The target is ribonuclease VapC from Pseudomonadota.

Target sequence: MYLVDTNVISEMRKIRHRKADPNVTAWVNSVNPNLFYTSIVVMMELQRGVMGKHRTDPEQGKRLQQWFDISVKGIFDKRVLYINDHIADVCAGLHVPNPKPENDAWIAATAIAHGLTLVTRNVSDFDGIAVDIINPFTYQPSTS

Starting minibinder sequence: MIKDKFKDFDKKQVEKAIKYLKEEYGEKEIDKLLESDDPEDARILAFKLAIIGGNLDDEEDVKLYIALIKILNQ

Computed backbone of the complex, before any changes:
Amino acid sequence: MYLVDTNVISEMRKIRHRKADPNVTAWVNSVNPNLFYTSIVVMMELQRGVMGKHRTDPEQGKRLQQWFDISVKGIFDKRVLYINDHIADVCAGLHVPNPKPENDAWIAATAIAHGLTLVTRNVSDFDGIAVDIINPFTYQPSTS
Amino acid sequence: MIKDKFKDFDKKQVEKAIKYLKEEYGEKEIDKLLESDDPEDARILAFKLAIIGGNLDDEEDVKLYIALIKILNQ
């Protein structure tokens, strides 16, 4: 089962227009959608980006809000994982001895606590964290 | 069958949405999902519909896709 990060979800927006990375498209099509989860922190980051775009380009912000409300909420319906006491304890441990960026730590802690594989473009952002991780931008499908 | 969940929606709009699903994912794959009784296949179809529905230009298509995704995820 997979915890899908903000940058991968943002790439999925491009699939309809055939502008998504072909490796990401192949990976998304290779996985049963019932195995996709995300974090409430990722949902916040996506909504924050939409709201930020709305301030500078209201027409594009409206289109991104529609995408968030239809696609993201539809993709992860009943599959958004929330923070609890156990995840907080795991996250606290990720900051010792060396603090991490807050949102990355919460996302990684959620994946660890649920035994999920973290799916992200930015594998190096999680260096030193004991989490199973894949980069779908480098996915190579079988030719069979 | 999952396709029976769509009986109360506008037939032409549903056929258009199914056509787009088939163009993106293949007719055989989409027909298999539409003919299934498995709730997990309804979820798979909702996922595929959510992927193609994120950049719709027509507000009536937006309303349709939201409704179809909701009923498939019930």

All structures and binding effects here are computed by a model, not measured.

## Step 1: Ile52→Thr

Binder Ile52, in helix 4, rests against target Arg16 and makes a backbone hydrogen bond to it. If you change it to threonine, predicted binding goes up. Thr52 keeps only the hydrogen bond, but binder Gly54 now bonds to Arg16 too, and binder Leu56 meets target Arg16 and Gln66. The smaller side chain may let its neighbours settle closer. This variant becomes the parent, the design that subsequent mutations build on.

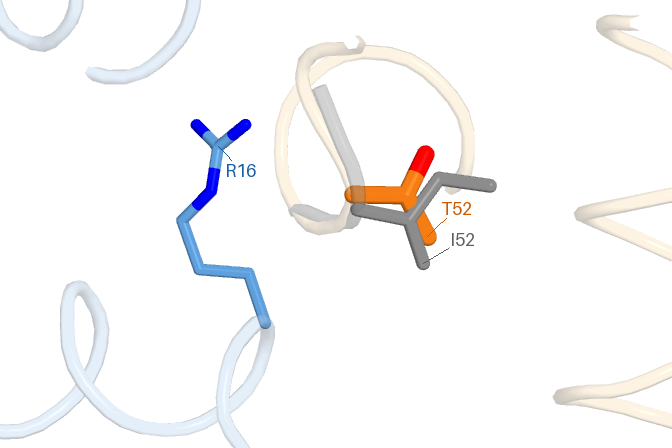
Ile52→Thr beside target Arg16, with the old side chain gray, the new one orange and target residues blue. Dashes in these pictures mark polar contacts in a single prediction; the description keeps to bonds found in a majority of the models.

## Step 2: Tyr20→Phe

Binder Tyr20, in helix 2, only grazes target Arg16. With phenylalanine, predicted affinity shows no real departure from the parent, which is retained. Phe20 has no persistent target contact, so the hydroxyl probably contributes little.

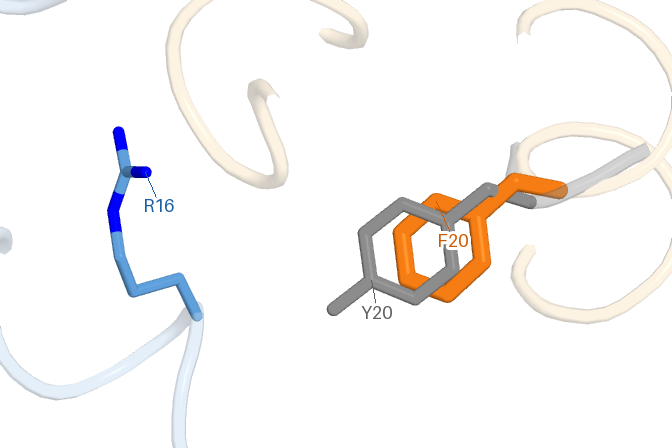
Tyr20→Phe with target Arg16.

## Step 3: Gly53→Ala

Binder Gly53, in helix 4, lightly brushes target Arg16, Ile70 and Ser71. Alanine appears to impair modelled binding and is dropped. Although hydrogen bonds form elsewhere, binder Leu56 loses its packing and binder Arg43 loses its bond to target Ile75. Even a methyl group may shift how this helix sits.

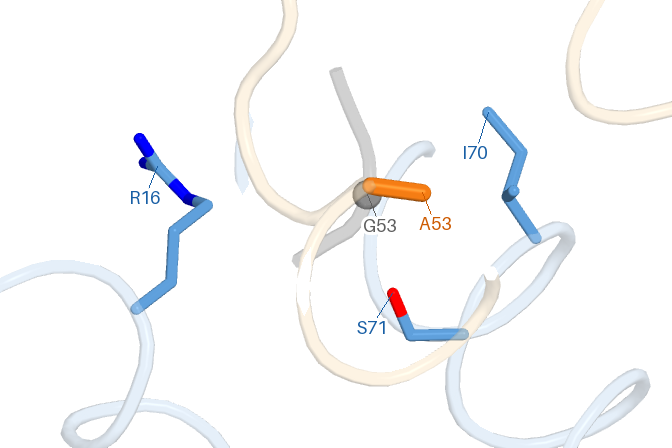
Gly53→Ala with target Arg16, Ile70 and Ser71.

## Step 4: Ile44→Tyr

Binder Ile44, in helix 4, lies against target Pro33. The tyrosine variant is predicted to underperform the parent and is set aside. Tyr44 still meets Pro33, but binder Glu40 and Arg43 lose contacts with target Asn34, suggesting that the ring props this patch apart.

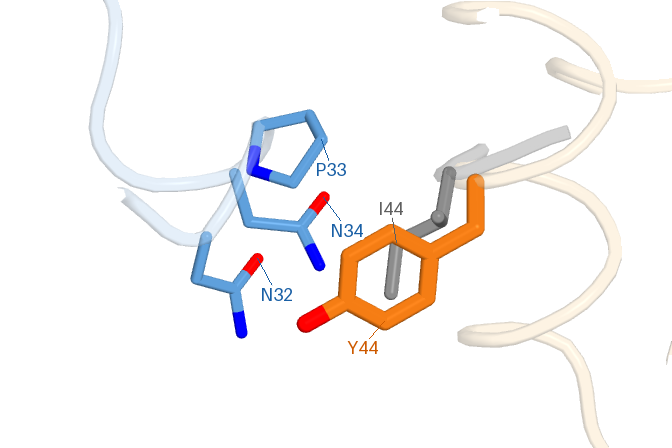
Ile44→Tyr with target Asn32, Pro33 and Asn34.

## Step 5: Arg43→Glu and Phe47→Ile

Let's consider two helix 4 mutations together. Binder Arg43 touches target Asn34 and the like-charged Arg79, and bonds to the backbones of Ile75 and Asp77. Binder Phe47 nestles among target Met12, Val28, Pro33, Phe36 and Ile75.

The pair hurts predicted binding, so the parent stays. Glu43 gains a salt bridge to Arg79 but lacks the backbone bonds, while Ile47 misses Met12, Val28 and Phe36. Either loss could outweigh the better charge match.

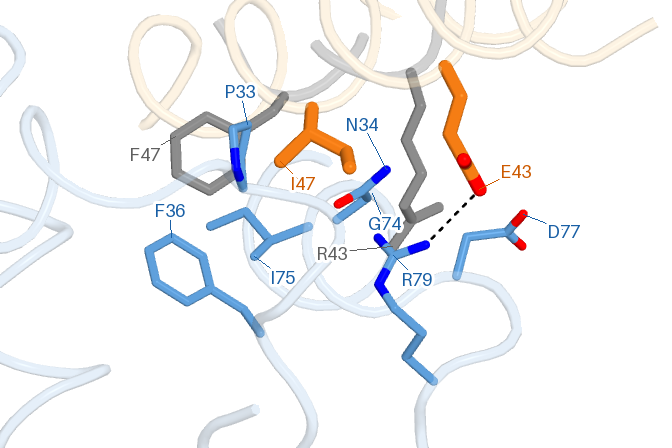
Arg43→Glu and Phe47→Ile with target residues including Pro33, Phe36, Ile75 and Arg79.

## Step 6: Ile44→Val

Valine trims one carbon from binder Ile44, the partner of target Pro33. The binder is expected to bind about as before, and the parent stands. Val44 preserves the contact, so that carbon seems dispensable.

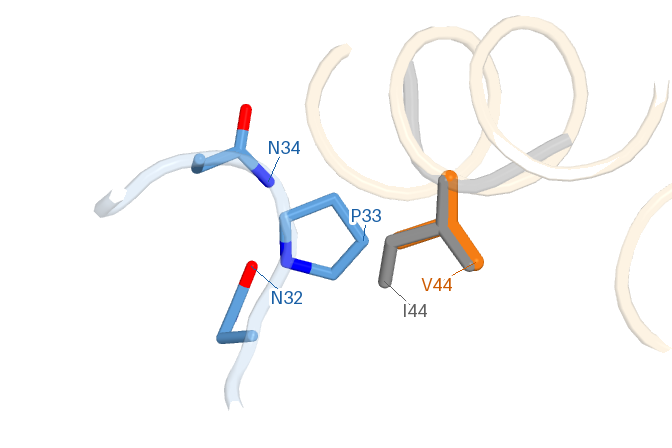
Ile44→Val with target Asn32, Pro33 and Asn34.

## Step 7: Glu24→Val and Asp57→Ala

Binder Glu24 in helix 2 and Asp57 in a loop form salt bridges with target Arg18 and Arg63, respectively. If you make both mutations, predicted binding falls sharply, and neither is kept. Neither replacement holds a target contact. Losing the charge pairs probably explains the drop, though their shares cannot be separated.

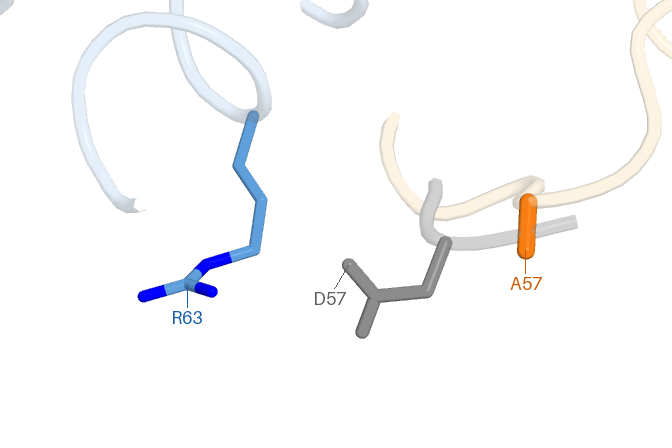
Asp57→Ala with target Arg63.

## Step 8: Glu40→Asn

Binder Glu40, in helix 4, meets target Asn34 through packing and a backbone hydrogen bond. Computed affinity with asparagine is about level with the parent, which remains. Asn40 only skims Asn34, suggesting that close contact here is not essential.

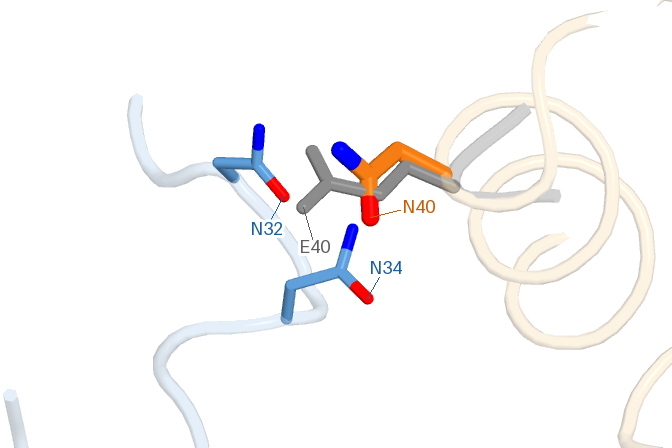
Glu40→Asn with target Asn32 and Asn34.

## Step 9: Tyr25→Trp

Binder Tyr25, in helix 2, scarcely reaches target Asn29. Tryptophan appears to weaken predicted binding and is discarded. Its contact is just as faint, while binder Arg43 loses its bond to the target Ile75 backbone. The local contacts do not explain the decline.

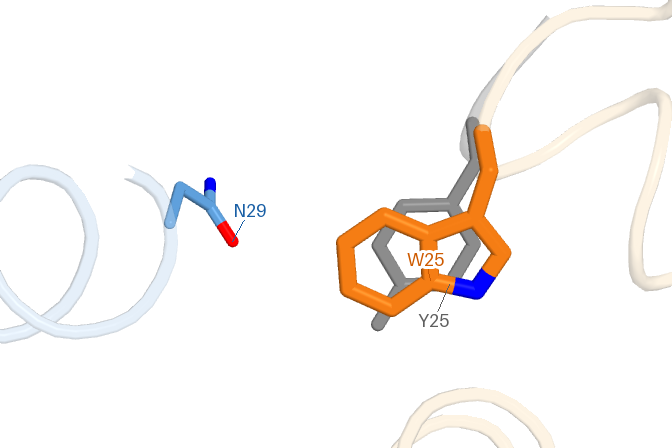
Tyr25→Trp with target Asn29.

## Step 10: Glu40→Val

Binder Glu40, which contacts target Asn34, now becomes valine. This variant trails the parent in predicted binding and is not kept. Val40 merely brushes target Asn32 and Asn34, and binder Gly54 loses its bond to target Arg16. Since asparagine is tolerated, a branched, nonpolar residue may suit this polar helical site poorly.

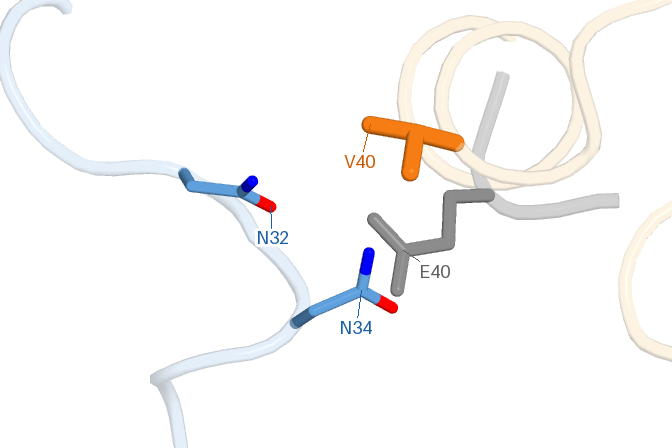
Glu40→Val with target Asn32 and Asn34.

## Step 11: Tyr65→Trp

Let's put tryptophan at binder Tyr65, a helix 5 residue in marginal contact with target Ile70. It hurts computed binding, so tyrosine stays. Trp65 touches Ile70 just as lightly, leaving no clear structural explanation.

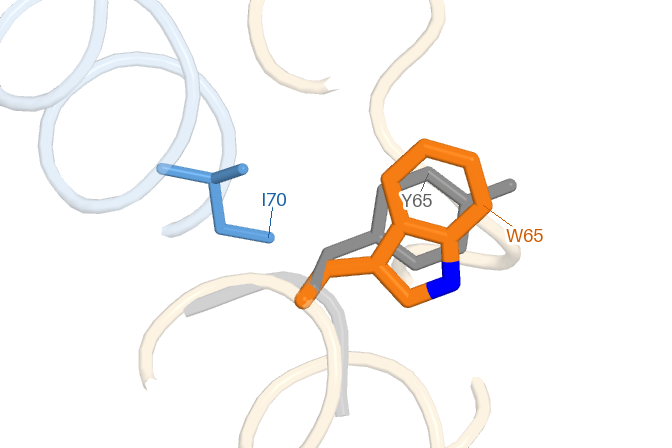
Tyr65→Trp with target Ile70.

## Step 12: Ile66→Lys

Binder Ile66, in helix 5, leans on target Ile70. With lysine, the binder is predicted to bind more readily and becomes the parent. Lys66 keeps the contact, probably through its hydrocarbon stem. Binder Thr52 loses its bond to target Arg16 and binder Leu56 its packing against target Gln66, so the contacts do not account for the gain.

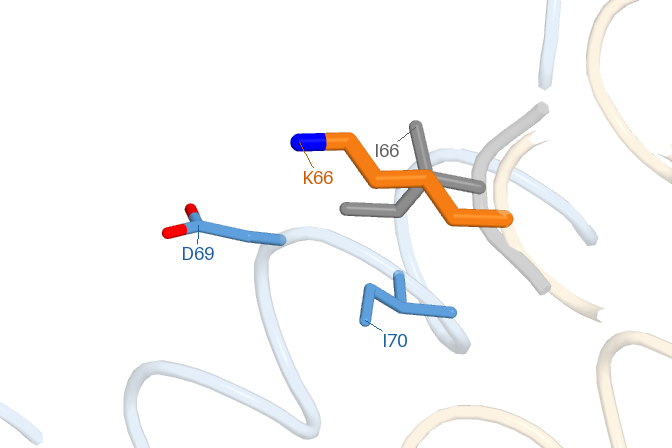
Ile66→Lys with target Asp69 and Ile70.

## Step 13: Thr52→Ile and Asn55→Asp

Binder Thr52 and Asn55 both touch target Arg16, and Asn55 bonds to the backbone of target Arg13. If you make both mutations, predicted binding stays roughly put, and the parent is unchanged. Asp55 gains a salt bridge to Arg16 and a hydrogen bond to target His17. However, binder Glu24 loses its bridge to target Arg18, and binder Phe47 and Ile51 lose some packing. Gains and losses may cancel.

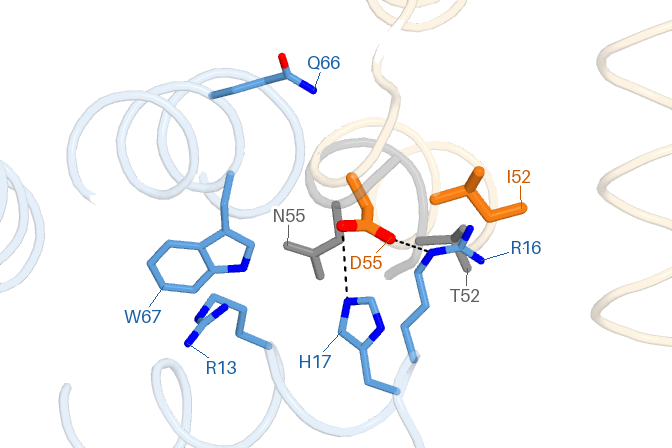
Thr52→Ile and Asn55→Asp with target residues including Arg13, Arg16 and His17.

## Step 14: Glu24→Tyr and Arg43→Trp

Binder Glu24 pairs with target Arg18, while binder Arg43 touches target Asn34 and Arg79 and bonds to the Ile75 backbone. With both mutations, predicted affinity declines steeply, and the parent stays. Tyr24 makes new contacts with target Ile15, Arg16 and Arg18 but cannot form a salt bridge, and Trp43 retains only Asn34. Aromatic bulk seems a poor substitute at one or both sites.

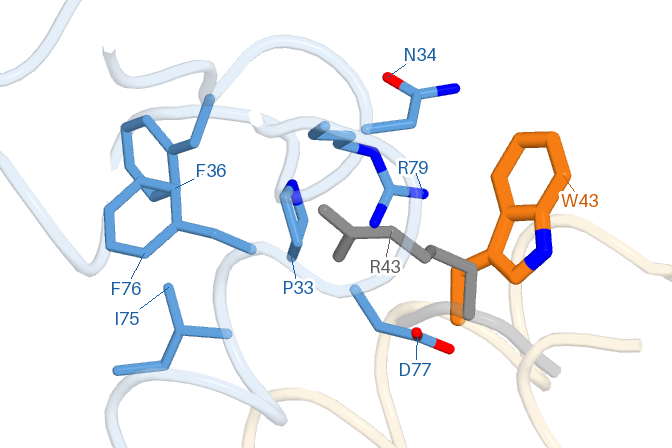
Arg43→Trp with target residues including Asn34, Ile75, Asp77 and Arg79.

## Step 15: Gly54→Gln

Binder Gly54, in helix 4, makes backbone hydrogen bonds to target Gln66 and Ser71. Glutamine appears to impair modelled binding severely and is rejected. Gln54 trades those bonds for contacts with target Arg13 and Trp67. Having no side chain probably lets glycine bring the backbone close.

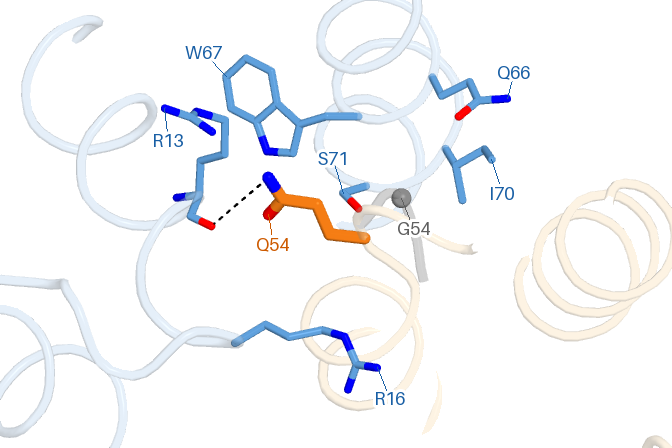
Gly54→Gln with target residues including Arg13, Gln66, Trp67 and Ser71.

## Step 16: Asn55→Asp and Val62→Lys

Binder Asn55 contacts target Arg13 and Arg16, and binder Val62, in helix 5, sits against target Gln66. The double mutant is predicted to underperform the parent and is dropped. Asp55 again engages target Arg16 and His17, while Lys62 bonds to Gln66 and reaches target Ile70. Stripping water from the new charges may cost more than these contacts repay, but neither mutation is tested alone.

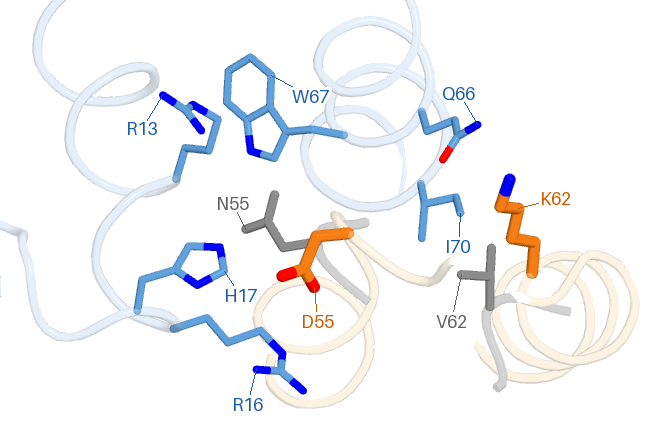
Asn55→Asp and Val62→Lys with target residues including Arg16, His17, Gln66 and Ile70.

## Step 17: Ile51→Met

Let's try methionine at binder Ile51, which touches target Ile15 from helix 4. It hurts predicted binding, and the parent stands. Met51 reaches target Met12 and Ile75 as well as Ile15, but ordering its flexible chain may offset the wider contact.

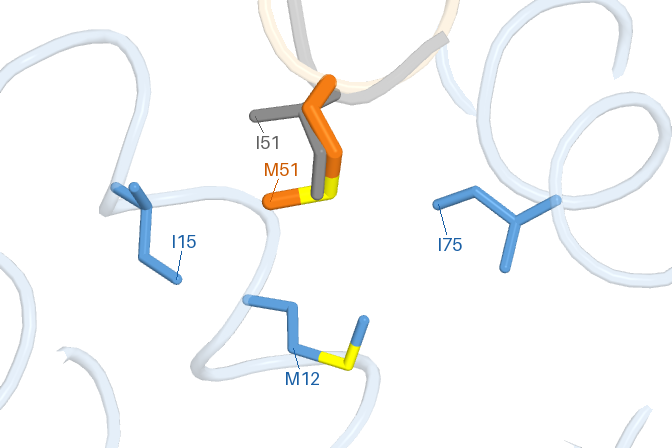
Ile51→Met with target Met12, Ile15 and Ile75.

## Step 18: Ile51→Met and Thr52→Ile

Binder Ile51 and Thr52 rest on target Ile15 and Arg16, respectively. With both mutated, the binder is expected to bind more readily, and both changes are kept. Met51 touches target Ile15 and Ile75, Ile52 stays against Arg16, and binder Glu24 gains a salt bridge to that arginine. Because Met51 alone is unfavorable, its effect seems to depend on its neighbour.

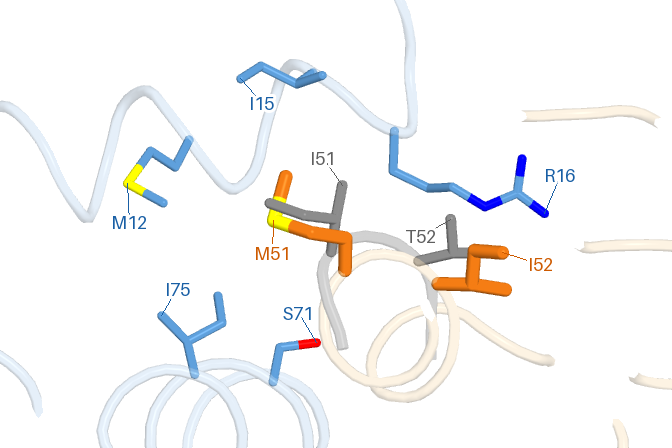
Ile51→Met and Thr52→Ile with target residues including Ile15, Arg16 and Ile75.

## The resulting design

The best design comes from step 18: MIKDKFKDFDKKQVEKAIKYLKEEYGEKEIDKLLESDDPEDARILAFKLAMIGGNLDDEEDVKLYKALIKILNQ

Its predicted binding is far better than that of the starting design. With position 52 back to isoleucine, it differs only by Ile51→Met and Ile66→Lys.

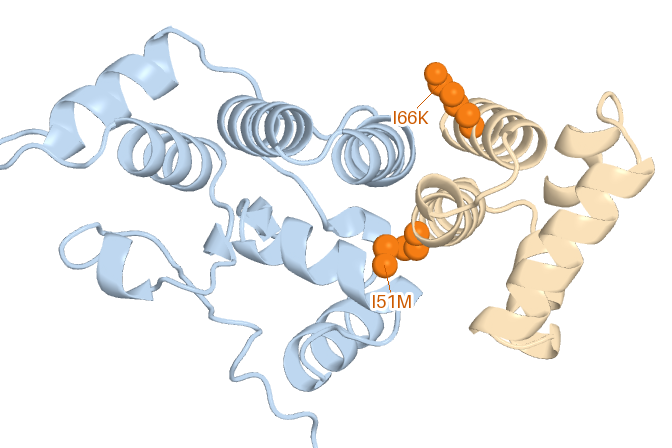
The final complex, with the target pale blue, the binder pale orange and side chains that differ from the start as orange spheres.

## What the predictions favor

The predictions favor an interface centred on binder helix 4. It carries aromatic Phe47 against the hydrophobic patch around target Met12, Phe36 and Ile75, Arg43 reaching the target backbone, and a compact aliphatic residue at 44. Glycine is preferred at 53 and especially 54, and a polar residue at 40. Methionine at 51 is favored when paired with isoleucine at 52.

Around that helix, the favored binder sets acidic Glu24 and Asp57 against target arginines and Lys66 against target Ile70. The evidence for binder positions 24, 43, 47 and 57 comes only from paired mutations.

The predictions argue against removing both acids, placing larger rings at binder positions 25, 44 or 65, or giving either glycine a side chain. Extra contacts alone do not reliably improve predicted binding.